The target is the multifunctional methyltransferase subunit TRM112 from Ustilaginomycotina.

Target sequence: MSCDHVTAKLDGNLNFSGLELISKVELVISVTDTLPIMRLLTHNLLACHAKACASTSNNFPLQLENVQLEVAEVEIEEDFLRGLLPKVHWQALVSTARVLGDASLPESEPDVNDPMLDADLLKALHHVLLEIHVMEGQMRCPNCSRIFQIRNGIPNMLLAEHELPR

Starting minibinder: MLEAAIREAMRIAREEDAVVNIHMRYEDGTIIRAWVWRDKESGNFNIQIIIFDPDGDIVEVYYLQRQ

Every structure and binding effect described here is computed, and none has been measured.

## Design 1: L2V

Leu2, in the binder's first helix, packs against the target's Phe16. Versus the starting design, L2V is predicted to bind about equally well. Valine still reaches Phe16, so the shorter side chain seems sufficient. The start remains the current lead.

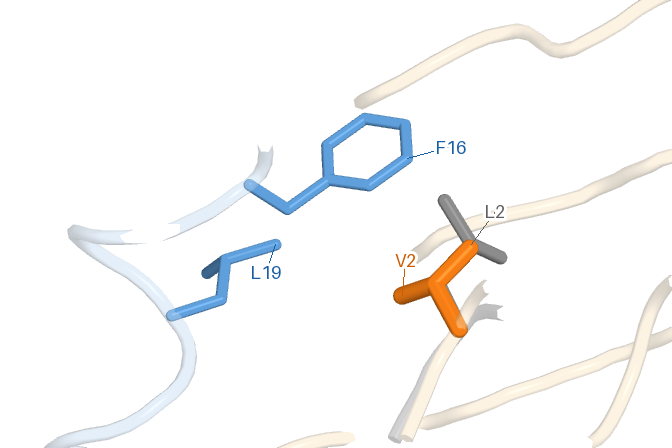
L2V near the target's Phe16 and Leu19, with the old side chain gray, the new one orange and target residues blue. Here and below, any dashes link polar atoms that lie close in one sampled model; some don't hold up in repeat predictions, and the text doesn't count them.

## Design 2: V19Y and I22Y

On the binder's first strand, Val19 pairs its backbone with the target's Thr32 and packs against Thr32, Thr34 and Leu35. Ile22 grazes target residues Leu27 to Ile29. The predicted effect on binding is unfavorable. No reliable pose emerges; either bulky ring might disturb the strand pairing.

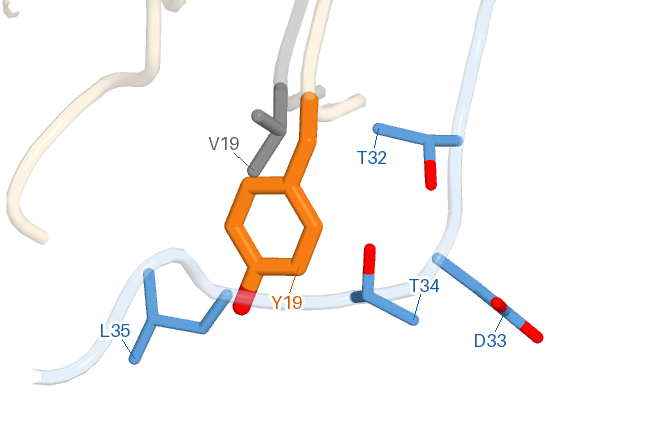
V19Y with target residues Thr32 to Leu35.

## Design 3: I12V

Ile12, in the first helix, lightly touches the target's Ile29 and Val31. Predicted affinity after I12V is reduced. The binder's placement becomes uncertain, and such faint original contacts do not explain the loss.

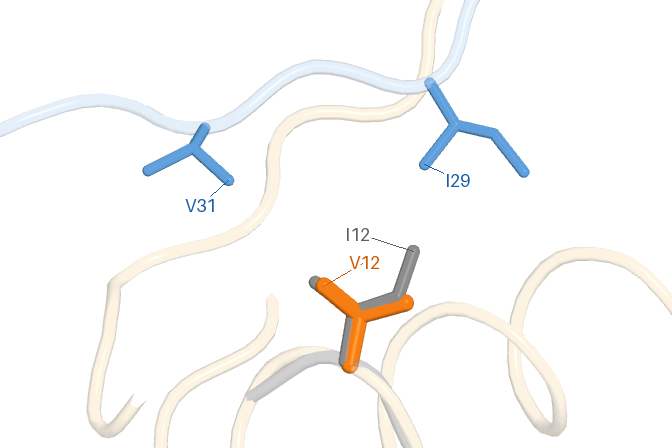
I12V laid onto the earlier pose, beside the target's Ile29 and Val31.

## Design 4: A18V and R25K

Ala18, in a binder loop, rests on the target's Val31. Arg25, on the first strand, makes backbone hydrogen bonds with the target's Val25 and Glu26 and a salt bridge to Glu26. Together the mutations are predicted to reduce affinity. There is no dependable pose. Valine might crowd the loop, or lysine might hold the salt bridge less well.

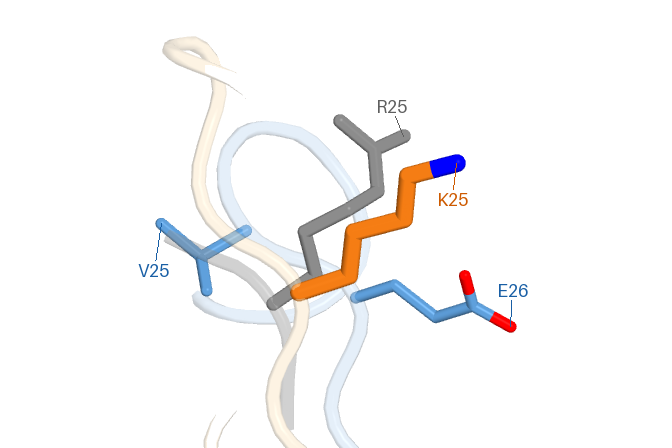
R25K beside the target's Val25 and Glu26.

## Design 5: Q48I and V59L

Gln48, on the third strand, packs against the target's Pro36; Val59, on the fourth, has no steady partner. In this model, the pair leaves binding about the same. The pose is too uncertain to interpret, and neither mutation is kept.

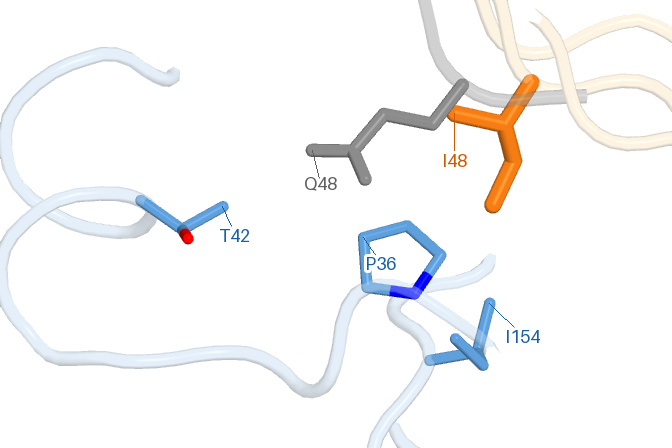
Q48I among the target's Pro36, Thr42 and Ile154.

## Design 6: I6W and Y62F

Ile6, in the first helix, makes no lasting target contact. Tyr62, on the fourth strand, hydrogen-bonds to the backbone of the target's Ala8 and packs on Ala8 and Leu10. Versus the current lead, this variant is predicted to be an equally good binder.

Trp6 packs on the target's Leu14 and hydrogen-bonds to its backbone. Phe62, lacking a hydroxyl, loses the bond to Ala8 but touches the target's Leu10 and Phe16. Gains and losses may cancel, and the lead stands.

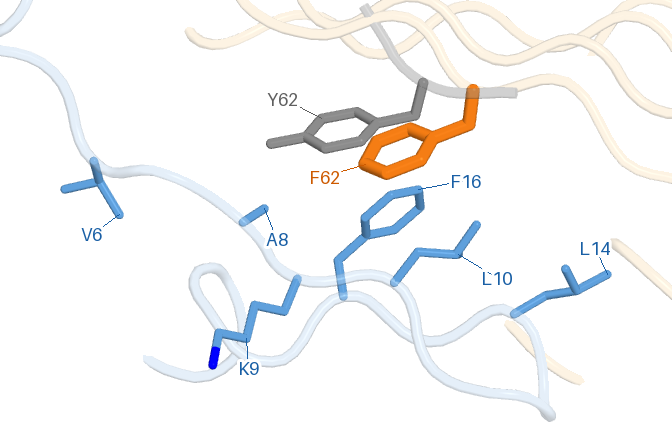
Y62F near the target's Ala8, Leu10, Leu14 and Phe16.

## Design 7: M24I

Met24, on the first strand, packs against the target's Lys24 and Leu27. The computed effect of M24I is favorable, making this the current lead.

Ile24 keeps the Leu27 contact as the pose shifts. The binder's Tyr26 now packs on the target's Val25, and its Glu27 pairs backbones with the target's Lys24, while contacts with the target's Ile29, Val31 and Thr32 are lost. Beta-branched isoleucine favors strand geometry, which may help this end of the pairing settle.

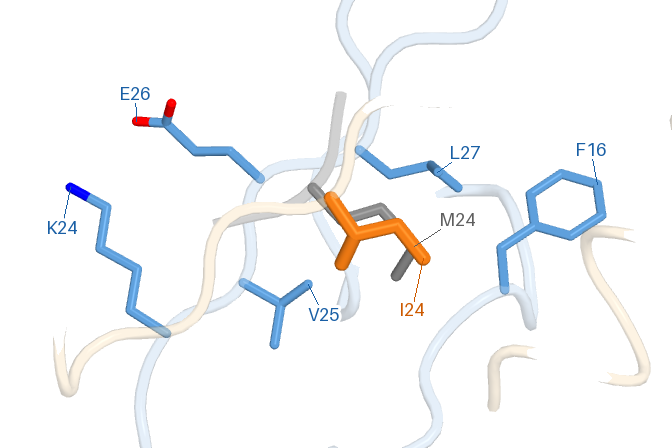
M24I beside the target's Phe16 and Lys24 to Leu27.

## Design 8: A5M and D57Q

Ala5, in the first helix, has no steady target contact, and Asp57, in a loop, brushes the target's Gly83. Expected affinity after both mutations is lower. No convincing pose forms, and the sparse original contacts offer no explanation.

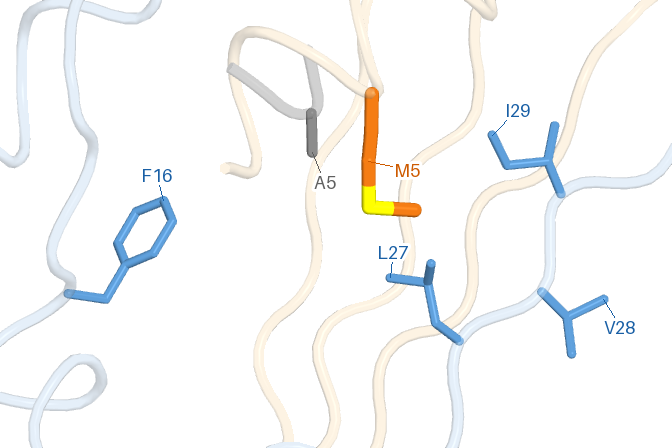
A5M near the target's Phe16, Leu27 and Ile29.

## Design 9: H23N and Y26V

On the first strand, His23 pairs its backbone with the target's Val28, and Tyr26 packs on the target's Val25. This combination is modelled as affinity-reducing. Its pose is unresolved. Asparagine's low strand preference or the loss of the tyrosine ring could be responsible.

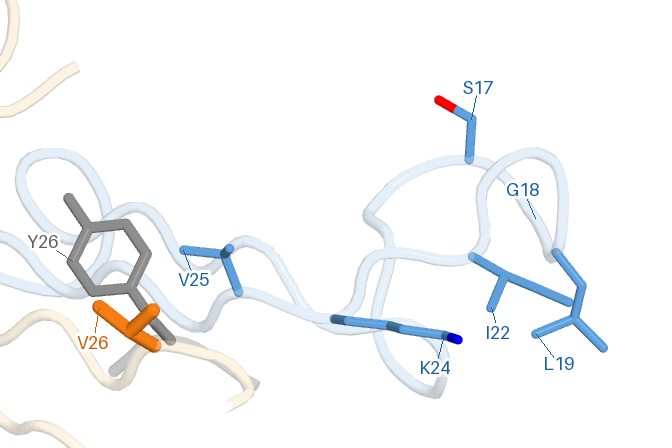
Y26V near the target's Ile22, Lys24 and Val25.

## Design 10: E16K and V61I

Glu16, in the first helix, grazes the target's Val31. Val61, on the fourth strand, packs against Leu45 in a target helix. In this model, the pair leaves the binder better at binding, and it becomes the current lead.

Both new residues keep those partners, while the binder's Val19 stops packing on the target's Thr32. Isoleucine's extra carbon may fill the space beside Leu45 better, but the charge reversal at position 16 could also contribute.

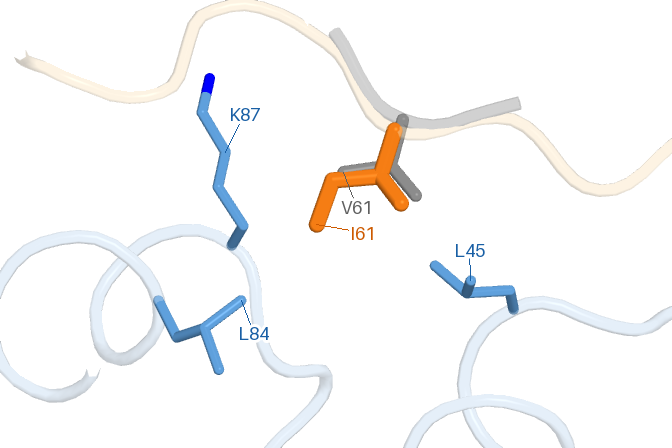
V61I, with the old binder laid onto the new pose, near the target's Leu45, Leu84 and Lys87.

## Design 11: E41R

Glu41, in a binder loop, forms a salt bridge with the target's Arg151 and a hydrogen bond with Asn152. Versus the current lead, E41R is predicted to be the weaker binder.

Arg41 finds no steady partner, the pose shifts, and binder contacts with the target's Ile154 and Leu158 are lost. Removing the acid probably releases an anchor, and arginine may also repel Arg151.

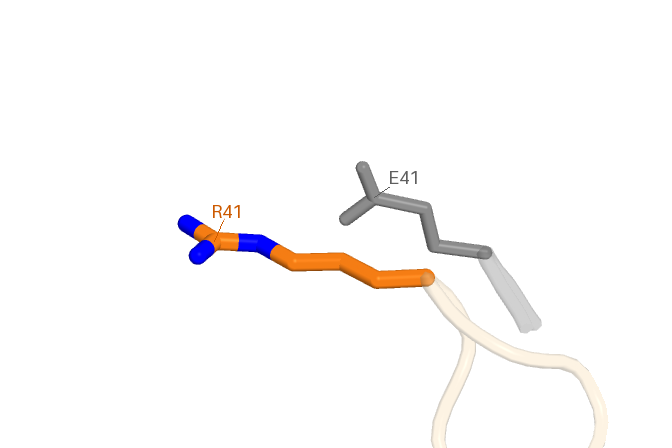
E41R, with the old binder laid onto the new pose and no target residue close enough to draw.

## Design 12: E41Y and Q65N

Glu41, partner of the target's Arg151 and Asn152, now becomes tyrosine. Gln65, on the fourth strand, hydrogen-bonds to the target backbone at Pro155 and Met157 and packs on Met157 and Leu158. The predicted effect is unfavorable.

Asn65 still bonds to the target backbone, at Met157 and Leu158, but Tyr41 makes no lasting contact and the pose shifts again. The missing acid is the likeliest cause, since both replacements lose the salt bridge, though Q65N may contribute.

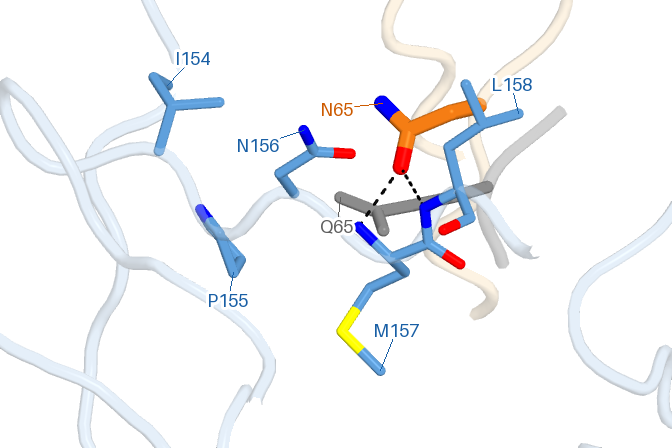
Q65N beside target residues Ile154 to Leu158.

## Design 13: W35E

Trp35, on the second strand, has no steady target contact in the current lead. Predicted affinity after W35E is improved, and the mutation is carried forward. Glu35 only skims the target's Pro36, so contacts do not explain the gain. A smaller, polar residue may simply suit a site where the large ring was doing little.

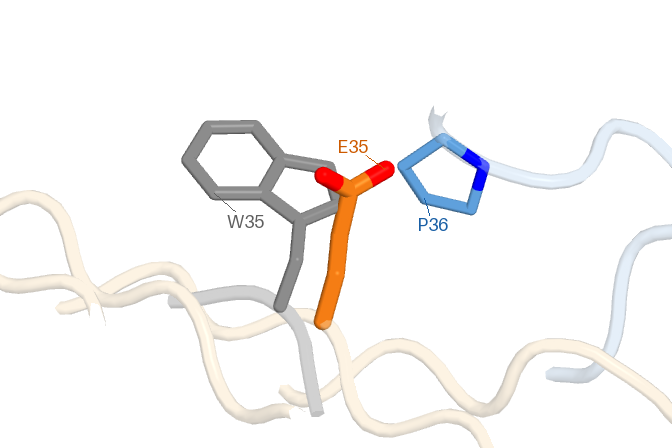
W35E beside the target's Pro36.

## Design 14: V59A and Y62R

On the fourth strand, Val59 hydrogen-bonds through its backbone to the target's Lys87, and Tyr62 now packs on the target's Leu14. The pair is computed to enhance affinity and becomes the current lead.

Ala59 keeps the bond, which needs no particular side chain, while Arg62 just grazes the target's Leu45. Elsewhere, Tyr26 regains its packing on the target's Val25, and Glu27 its backbone pairing with the target's Lys24. Better seating of the first strand may explain the gain, but neither mutation can be credited alone.

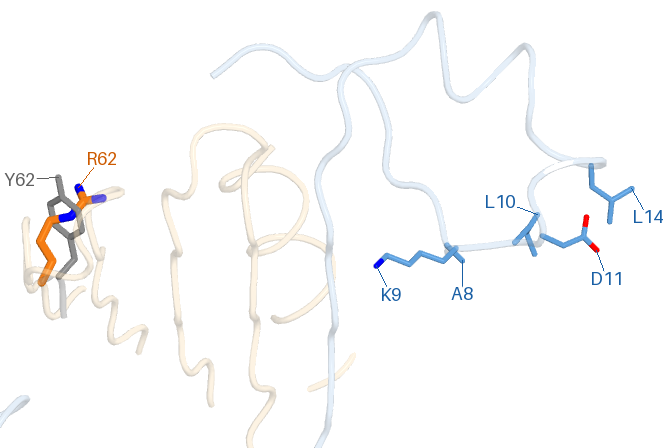
Y62R near the target's Ala8, Leu10, Asp11 and Leu14.

## Design 15: I61A

Ile61, on the fourth strand, packs against the target's Leu45. In this model, I61A leaves the binder far worse at binding. No trustworthy pose remains. Valine and isoleucine both reach Leu45, so alanine probably leaves a gap in an important hydrophobic contact.

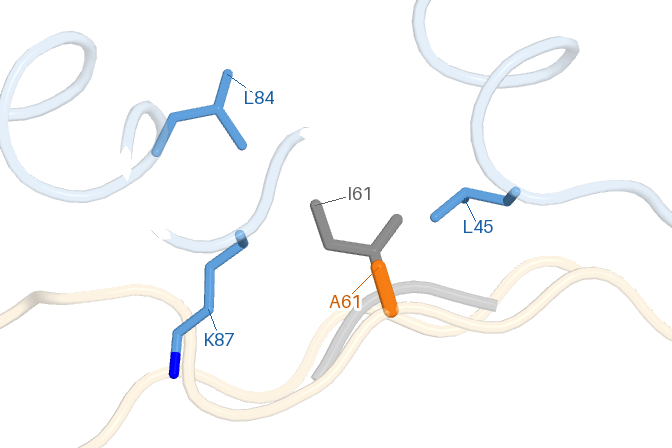
I61A near the target's Leu45, Leu84 and Lys87.

## Design 16: I12P and I50F

Ile12, in the first helix, brushes the target's Ile29 and Val31; Ile50, on the third strand, packs on the target's Phe80. Versus the current lead, this variant is expected to bind about as well, and it is not kept.

Pro12 has no steady contact, while Phe50 retains Phe80. Proline usually disrupts helices and I12V scored as a loss, so this tolerance is unexplained, though Phe50 could be masking a cost.

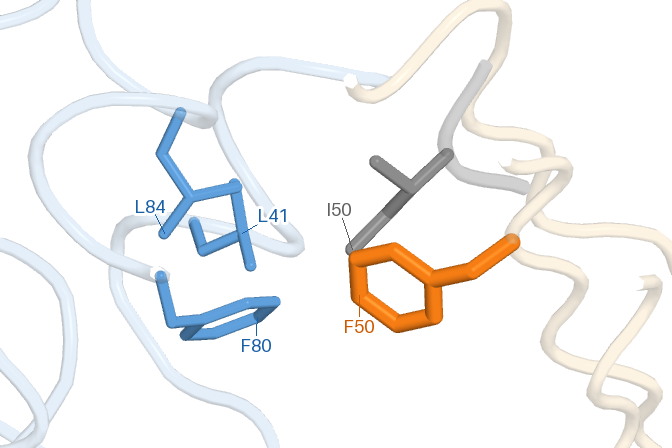
I50F among the target's Leu41, Phe80 and Leu84.

## Design 17: V20A and N44A

Val20, on the first strand, lightly touches the target's Ile29 and Ser30. Asn44, on the third, packs on the target's Leu158. The predicted effect is favorable, and both mutations are kept.

The alanines preserve those contacts. The binder's Glu8 regains the target's Ile29, Asn21 adds a hydrogen bond to the target backbone at Ser30, and Arg25 forms its salt bridge with the target's Glu26. Smaller side chains may let the surfaces settle together, though their separate contributions are unknown.

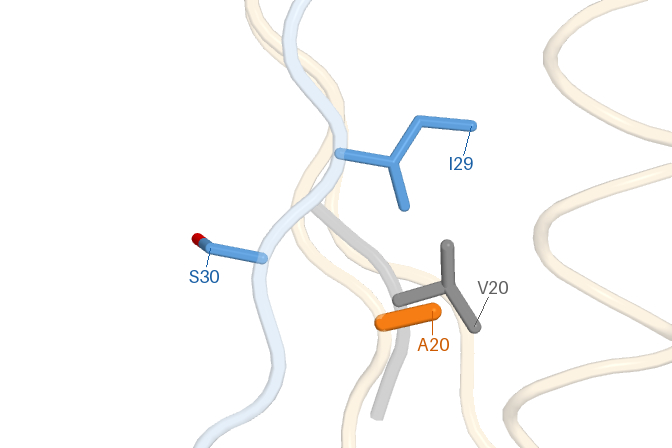
V20A beside the target's Ile29 and Ser30.

## What the target asks of a binder

Design 17 is the best overall, combining E16K, V20A, M24I, W35E, N44A, V59A, V61I and Y62R. It has a confidently modelled interface and is predicted to bind far better than the start.

Final sequence: MLEAAIREAMRIAREKDAVANIHIRYEDGTIIRAEVWRDKESGAFNIQIIIFDPDGDIAEIRYLQRQ

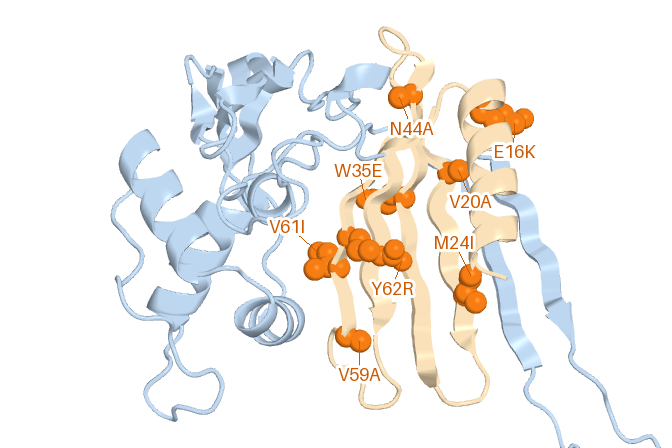
The final complex, with the target pale blue, the binder pale orange and side chains that differ from the start as orange spheres.

The predictions favor a binder strand, residues 19 to 27, that pairs its backbone with the target from Lys24 to Thr32. Along it, they favor isoleucine at 24 against the target's Leu27, with Arg25 and Tyr26 retained to meet the target's Glu26 and Val25.

They also favor hydrophobic cover for the target's helices. Binder Ile61 packs on Leu41 and Leu45, Tyr63 on Thr42, Leu45 and Leu46, and Ile50 and Ile58 on Phe80. Of these, position 61 has the clearest evidence of needing a substantial nonpolar side chain.

Around the edges, the models prefer an acid at binder position 41 for the target's Arg151 and Asn152. In the final model, binder Gln65 bonds to the target backbone at Pro155 and Met157, and binder Lys16 forms a salt bridge with the target's Asp4. Glutamate is favored over tryptophan at 35, and alanine is accommodated at 20, 44 and 59, although these were tested only in pairs.

Above all, the predictions argue against alanine at 61 and against removing the acid at 41. More tentatively, they discourage valine at 12 and adding bulky rings at 19 and 22 together.